Shaping a nanobody against a MobB domain

The target is a molybdopterin-guanine dinucleotide biosynthesis protein B (MobB) domain-containing protein from Alphaproteobacteria: MKVIGIIGWKNSGKTFFAQRIIKKLTQKGINVASIKRAHHDFDIDTPNTDSYLLRKAGSKQVIVSSSKRWAKITELDNKKEKKLEELLRELTNTDVVIVEGFKKELHKKIEIINHSNENYLFNEIENVIAVVTDNKLNTSLPQFKKNEIDLIVNFILKY

The starting binder is a 124-residue nanobody: QVQLVESGGGLVQAGGSLRLSCAASRRISSFFAMAWFRQAPGKEREFVAKIIISANITTYGDSVKGRFTISRDNAEYLVYLQMDSLKPEDTAVYYCAAKRGYGPGFSADDYDYWGQGTQVTVSS

Modelled complex:
């Protein structure tokens, strides 16, 4: 199982880029999972749906299941947030994991850069292995244009 | 005609190790993925390990993670399964499988070519 992070500043296009990478990997027959760190107040369920109402009523764990898909929601109640390694252990039958967030964890990462500025994450964050930008940067890291999705996917698979 | 031949099975005590080999009649680079499956008596074939050949990406079934390692011989005709910390529950006929087309590769139905199998018996 190969784990690749997508990092970048707010509005750098991380999710759009992640979607394109996932689509290309899936087209190659690779089973892809995704992990995203949300802000601490997020609700994953849609307000006023049955699962939302059960959770708001006090259910600490809610399971929703159908013939097509299922989900489990667990309230942490100020307990410790799961680390990336713990979340990875929840995955089964997965070839590649695309991670958005968890930038301080030790997995390999690609940084998406929208504008030239002085605060590139690869200067502060460990295990950045490439950058994606339409600008030229002064770095020894491999650089890809934002539209070079096939080259980036091949880099990920070979790395 | 693709042929796959497994070897290296046998009797081993619990906690022991065994290495299986799968010899293909074609270069393994002609396949998208190769895998090991196992079948205990009265059970369905269970996914053990997969390797995506061109990317060298390996994936394991939950029951064998951390104990088994799938690998390949570069530019040759061989795929291996290193089995460590063996348990009586690992007793099964082990099958090598291969597929040419894209696809998930976690079900026996995903594979086009199969070996005859090799018996692994783990005694307590």
């Amino acid at each position: 199982m190969k784990v690749i992070g997508i990092i970048g500043w707010k509005n750098s296009g991380k999710t759009f880029f992640a979607q394109r990478i996932i689509k290309k990997l899936t087209q190659k027959g690779i089973n892809v999972a995704s992990i995203k760190r949300a802000h601490h107040d997020f609700d994953i369920d849609t307000p006023n749906t049955d699962s939302y109402l059960l959770r708001k009523a006090g259910s600490k764990q809610v399971i929703v299941s159908s013939s097509k898909r299922w989900a489990k929601i667990t309230e942490l109640d100020n307990k410790k947030e799961k680390k990336l390694e713990e979340l990875l252990r929840e995955l089964t039958n997965t070839d590649v994991v695309i991670v958005e967030g968890f930038k301080k964890e030790l997995h390999k990462k690609i940084e998406i850069i929208n504008h030239s500025n002085e605060n590139y994450l690869f200067n502060e964050i460990e295990n950045v292995i490439a950058v994606v930008t339409d600008n030229k940067l002064n770095t020894s890291l491999p650089q890809f244009k934002k539209n070079e999705i096939d080259l980036i996917v091949n880099f990920i698979l070979k790395y | 005609q693709v042929q796959l031949v497994e070897s290296g099975g046998g009797l081993v005590q619990a906690g022991g190790s065994l290495r299986l080999s799968c010899a293909a009649s074609r270069r393994i680079s002609s396949f998208f993925a190769m895998a090991w499956f196992r079948q205990a008596p009265g059970k369905e074939r269970e996914f053990v390990a997969k390797i995506i050949i061109s990317a060298n990406i390996t994936t394991y079934g939950d029951s064998v993670k951390g104990r088994f390692t799938i690998s390949r011989d570069n530019a040759e005709y061989l795929v291996y399964l290193q089995m460590d910390s063996l348990k009586p529950e690992d007793t099964a006929v082990y099958y090598c499988a291969a597929k040419r087309g894209y696809g998930p590769g976690f079900s026996a139905d995903d594979y086009d070519y199969w070996g005859q199998g090799t018996q692994v018996t783990v005694s307590s």

The site joins target loop residues, including Gly29, Asn31, Asn93 and Asp95, with the helical Lys28 and Leu157. All three of the binder's variable loops (CDRs) reach it, and binder Lys50 forms a salt bridge with target Asp95. Numbering runs sequentially along each chain, without an antibody scheme.

Every structure here is predicted, and every outcome is computed from those structures rather than measured. Each round makes substitutions in the working design, the best one so far.

What happens with F106S, in CDR3?

Result: Predicted binding is far weaker. Binder Phe106 rests against target Asn31 and Asn93, and with serine the nanobody cannot be placed reliably. The broad ring probably supplies packing that a small polar group cannot.

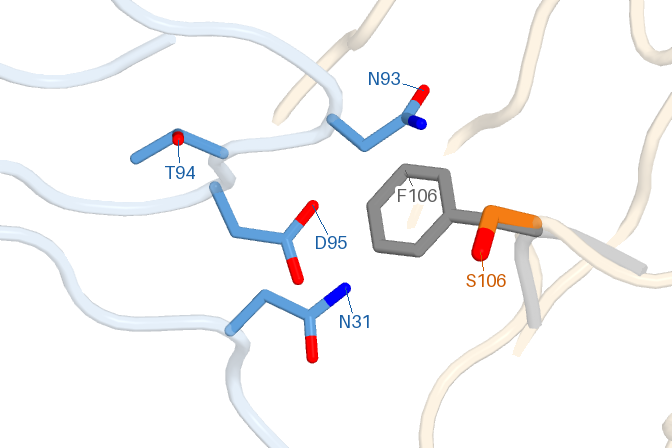
F106S beside target Asn31, Asn93 and Asp95, with the old side chain gray, the new one orange and target residues blue. Throughout, dashed lines are the polar contacts of just the one model drawn; the text counts only contacts that most of the models share.

What if F32E, in CDR1, joins it as F32E/F106S?

Result: The pair is far inferior by the score. It also removes the ring lying against target Lys28 and Gly29, and no dependable complex emerges. Glutamate might be expected to attract that lysine, but it does not rescue F106S.

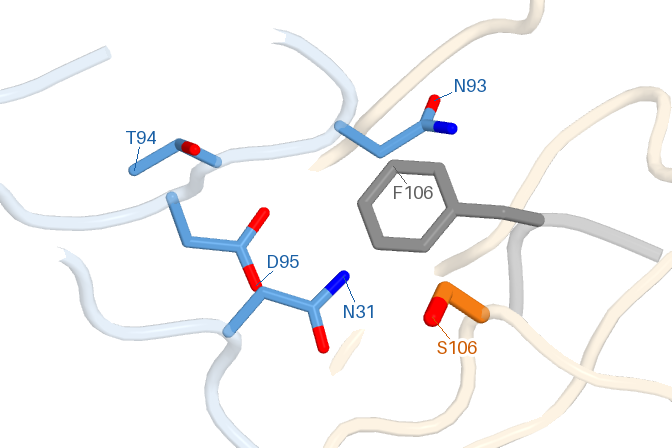
The F106S half of the pair, near target Asn31, Asn93 and Asp95.

How does F32P fare alone?

Result: Predicted binding is weaker. Where binder Phe32 meets target Lys28 and Gly29, proline makes no lasting contact. It probably lacks the reach, and its rigid backbone may also reshape CDR1.

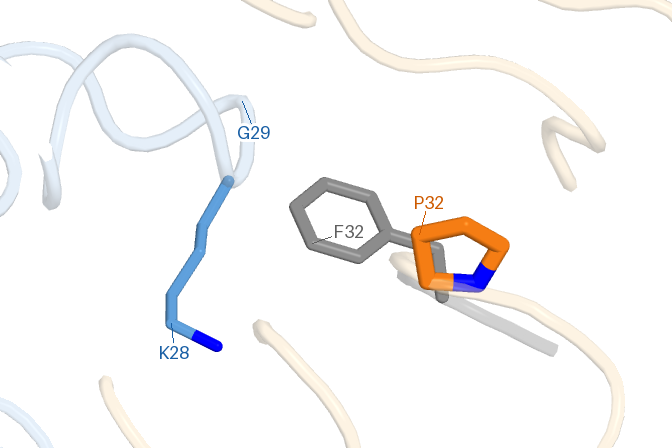
F32P next to target Lys28 and Gly29.

What about Y102F/F106Y, which moves a hydroxyl between two CDR3 rings?

Result: This variant is inferior by the score. Binder Phe102 keeps target Lys28 but loses Gly29, while binder Tyr106 retains its packing and adds a hydrogen bond to target Asp95. An extra hydrogen bond therefore guarantees nothing, though either substitution could carry the cost.

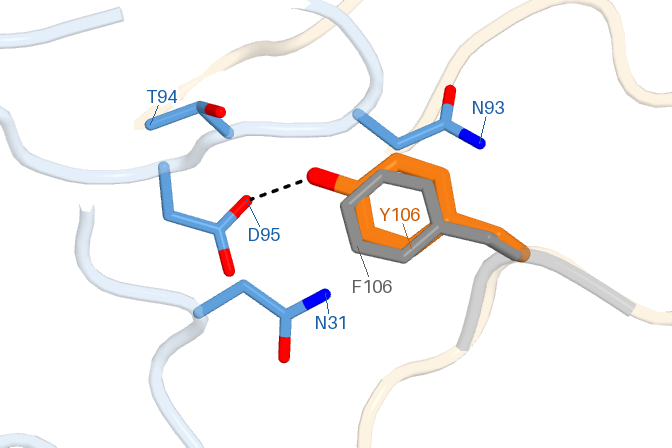
F106Y with target Asn31, Asn93 and Asp95.

What does T59A do in CDR2?

Result: Predicted binding becomes much weaker. Binder Thr59 touches target Asn93 and hydrogen-bonds to Asp95, whereas the alanine variant finds no convincing placement. The missing hydroxyl is a likely cause.

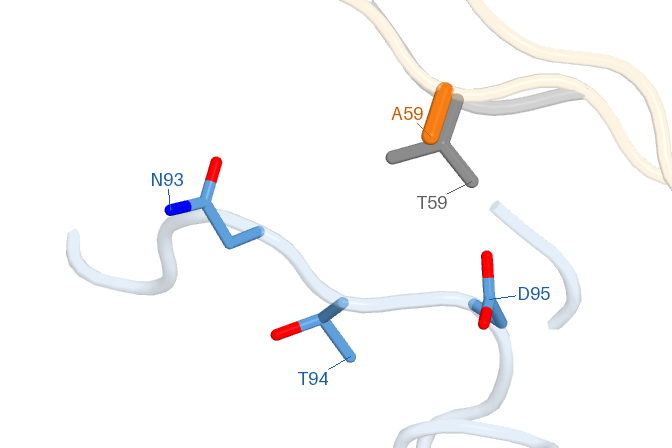
T59A beside target Asn93, Thr94 and Asp95.

And A55L, in the same loop?

Result: By the score, it is far inferior. Binder Ala55 sits against target Leu157, so a larger hydrophobic group seems a natural match, yet the modelled complex becomes uncertain. Leucine's branched shape may fit poorly here.

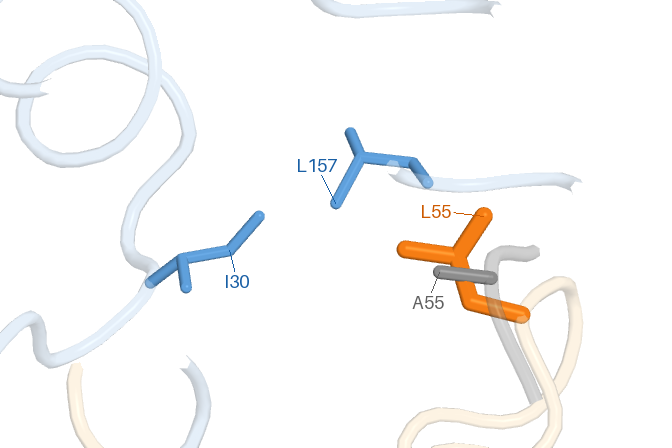
A55L near target Ile30 and Leu157.

What follows from two aromatic substitutions in CDR2, A55W/I57F?

Result: Predicted binding is far stronger, and this becomes the working design. Binder Trp55 keeps alanine's contact with target Leu157, adds Lys28 and Ile30, and hydrogen-bonds to Asn154. Binder Phe57 extends from target Asp95, isoleucine's partner, to Lys2, Val96 and Leu157.

Elsewhere, binder Phe106 gains target Thr94, binder Ile52 leaves target Asp95, and binder Thr58 loses its backbone hydrogen bond with target Met1. Flat rings covering nonpolar side chains and lysine stems plausibly outweigh those losses, although neither substitution can be credited alone.

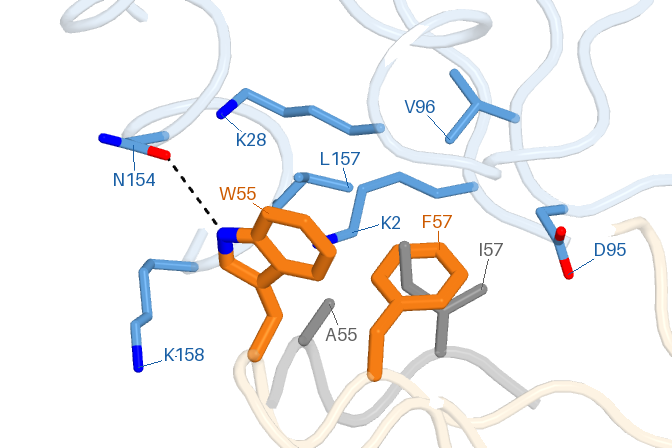
A55W/I57F among target Lys2, Lys28, Asp95, Val96, Asn154 and Leu157.

Where does W55R/F106S lead?

Result: It is far inferior by the score, with no trustworthy arrangement of the chains. It removes both the indole lying against the target's helices and the ring spanning target Asn31 and Asn93 through Asp95. Since F106S was already damaging alone, arginine's share is unclear.

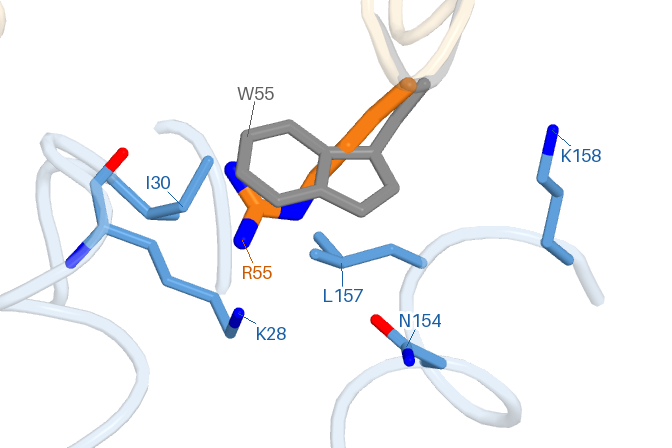
W55R laid onto the earlier design's pose, near target Lys28, Asn154 and Leu157.

How about F57R/F106Y?

Result: Predicted binding is much weaker, and the nanobody's position is unresolved. Arginine would put a positive charge where binder Phe57 meets target Lys2, Val96 and Leu157, probably a poor match despite nearby Asp95. The tyrosine may contribute too.

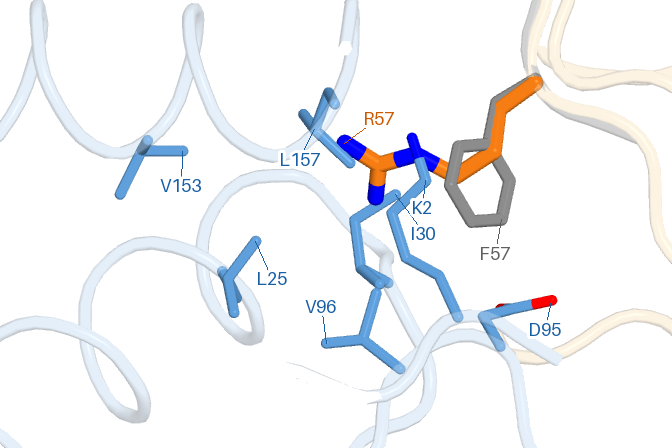
F57R overlaid on the earlier design's pose, with target Lys2, Asp95, Val96 and Leu157.

What comes of Y102F/F106L, which keeps both CDR3 side chains hydrophobic?

Result: The variant is far inferior by the score. Binder Tyr102 leans on target Lys28 and binder Phe106 covers the target's loops, but after the substitutions no reliable fit appears. Hydrophobicity alone may be insufficient at 106, though Y102F clouds that inference.

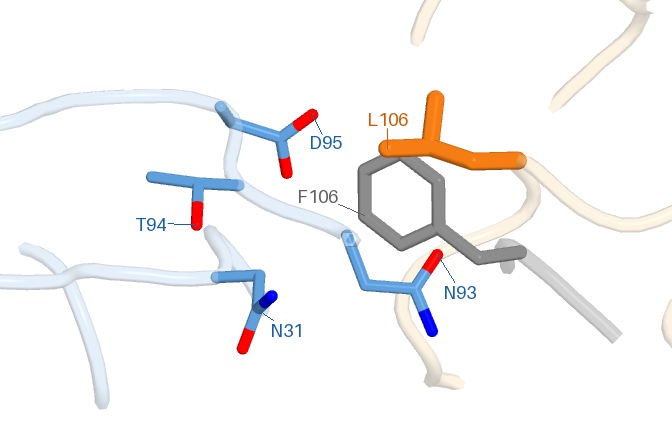
F106L facing target Asn31, Asn93, Thr94 and Asp95.

What is the effect of W55Q/F106I?

Result: Far weaker binding is predicted, without a credible complex. Glutamine could in principle hydrogen-bond to target Asn154, and isoleucine is nonpolar, but neither offers the flat face that seems useful at these positions.

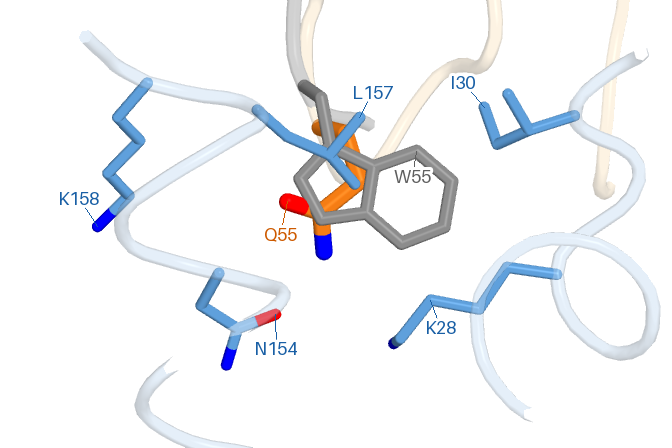
W55Q beside target Lys28, Asn154 and Leu157.

What happens when S54E adds a negative charge to CDR2?

Result: Predicted binding is stronger, and S54E enters the working design. Binder Ser54 only grazes target Lys158, and glutamate holds no persistent contact, so the contacts do not explain the gain. Longer-range attraction to the site's lysines is one possibility.

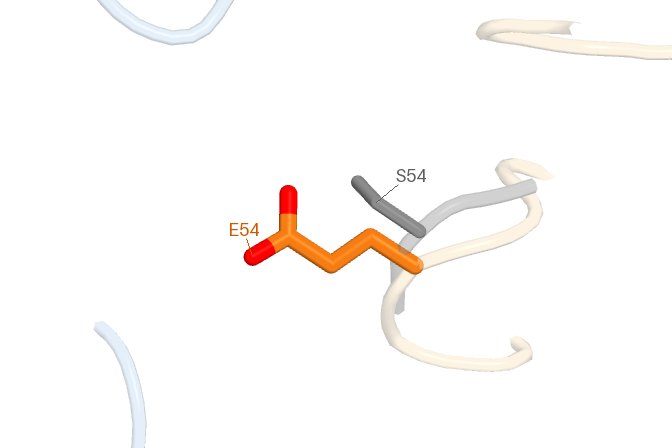
S54E, with no target residue close enough to draw.

How does the design respond to F32S/F106D?

Result: It is far inferior by the score and cannot be positioned with confidence. Binder Phe32, now resting on target Gly29, is lost along with binder Phe106. Besides giving up ring packing, the new aspartate might repel target Asp95.

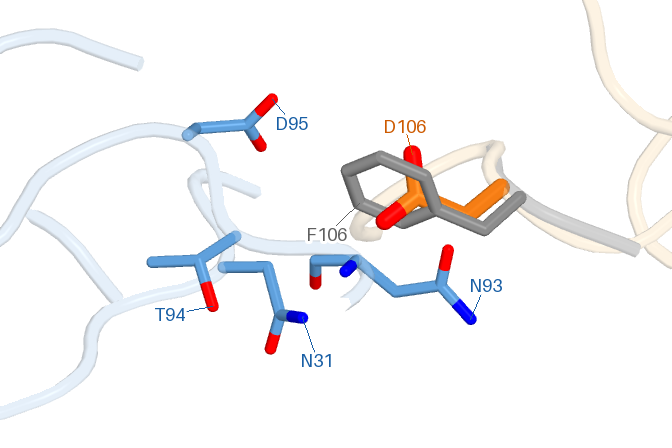
F106D laid onto the earlier design's pose, near target Asn31, Asn93 and Asp95.

What if CDR2 takes F57N/T59L?

Result: Predicted binding is far weaker, and no clear binding geometry remains. Asparagine replaces the ring against target Val96 and Leu157, while leucine cannot make threonine's hydrogen bond to target Asp95. Either loss could be responsible.

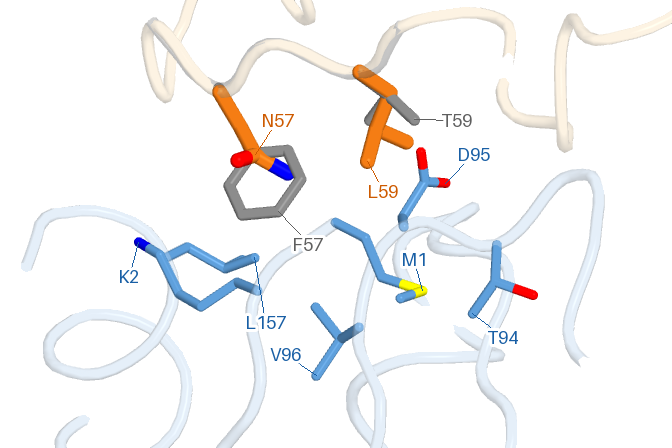
F57N/T59L on the earlier design's pose, with target Lys2, Asp95, Val96 and Leu157.

And F57W/T59V, at those same positions?

Result: This pair is also far inferior by the score, its placement uncertain. Tryptophan may crowd the space that binder Phe57 fills. Valine mimics threonine's shape without the hydroxyl for target Asp95, so every replacement tried at 59 is consistent with a need for that bond.

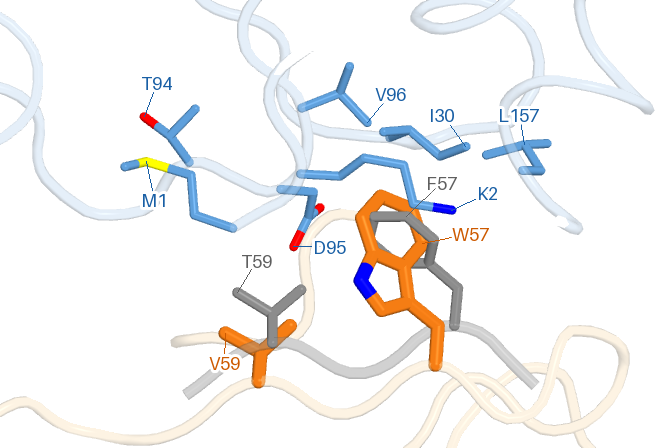
F57W/T59V near target Lys2, Asp95, Val96 and Leu157.

What does F32Y/Y102R do across CDR1 and CDR3?

Result: It is superior by the score, and both substitutions join the working design. Binder Tyr32 keeps the contact with target Gly29 and adds hydrogen bonding to the backbone of Lys28 and Gly29. Binder Arg102 lies against target Lys28, as tyrosine did, and also hydrogen-bonds to the backbone of Gln27. Binder Trp55 loses target Ile30. Engaging the backbone while preserving this packing probably helps, though the two substitutions are not tested separately.

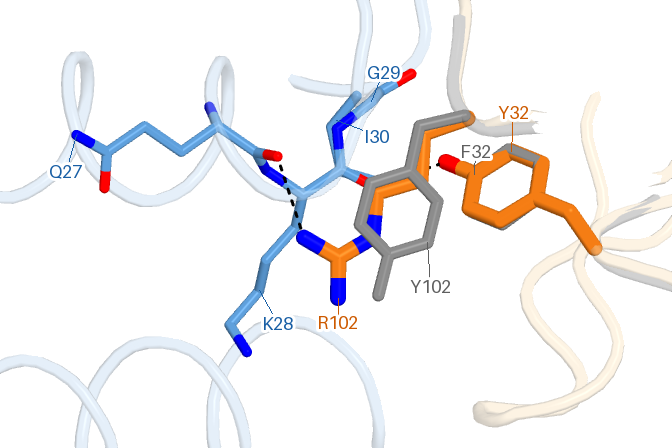
F32Y/Y102R beside target Gln27, Lys28 and Gly29.

What about G103T/P104G, which shifts a flexible glycine along CDR3?

Result: Predicted binding is essentially unchanged, so the working design stays. Binder Gly103 brushes target Gly29, whereas threonine has no consistent partner. Binder Pro104 rests on target Asn31, whereas glycine only skims Gly29 and Asn31. Binder Arg102 also loses its contacts, and why these losses cost so little is unexplained.

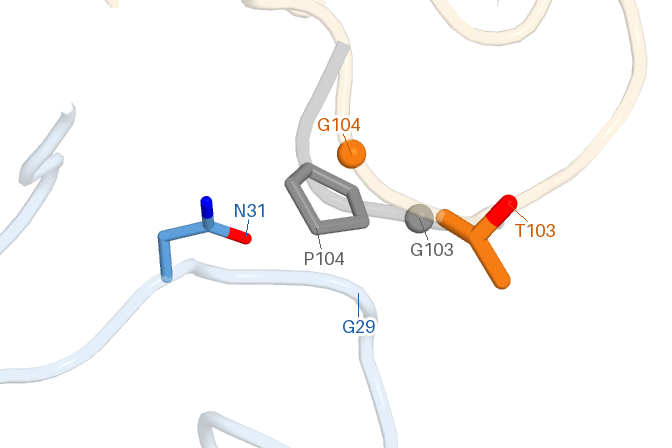
G103T/P104G near target Gly29 and Asn31.

The best design overall is F32Y/S54E/A55W/I57F/Y102R, with a confidently modelled interface and far stronger predicted binding than the start: QVQLVESGGGLVQAGGSLRLSCAASRRISSFYAMAWFRQAPGKEREFVAKIIIEWNFTTYGDSVKGRFTISRDNAEYLVYLQMDSLKPEDTAVYYCAAKRGRGPGFSADDYDYWGQGTQVTVSS

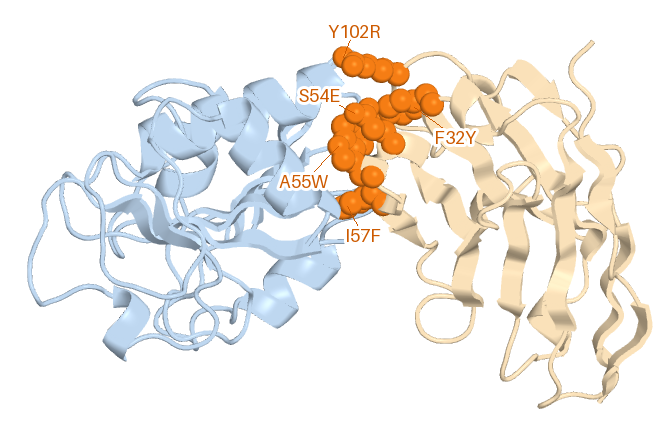
The whole final complex, with the target pale blue, the binder pale orange and side chains that differ from the start as orange spheres.

What, then, does this target want? The predictions favor aromatic faces at three binder positions: Trp55 against target Lys28, Leu157 and Lys158, with a hydrogen bond to Asn154; Phe57 against target Lys2, Asp95, Val96 and Leu157; and Phe106 across target Asn31 and Asn93 through Asp95.

They also favor polar partners around those rings. Binder Lys50 and Thr59 offer target Asp95 a positive charge and a hydroxyl, although Lys50 is never varied. Binder Tyr32 and Arg102 together supply hydrogen bonds to the target backbone from Gln27 to Gly29, though the arginine's contacts may be dispensable. Glutamate is preferred to serine at binder position 54, and positions 103 and 104 tolerate the one pair tried.

The predictions argue against removing the hydroxyl at binder position 59, or placing proline at 32 or leucine at 55. Small, polar or charged replacements for the three rings also fare poorly, mostly on evidence from paired substitutions. Every variant that alters binder Phe106, even to tyrosine, has weaker predicted binding.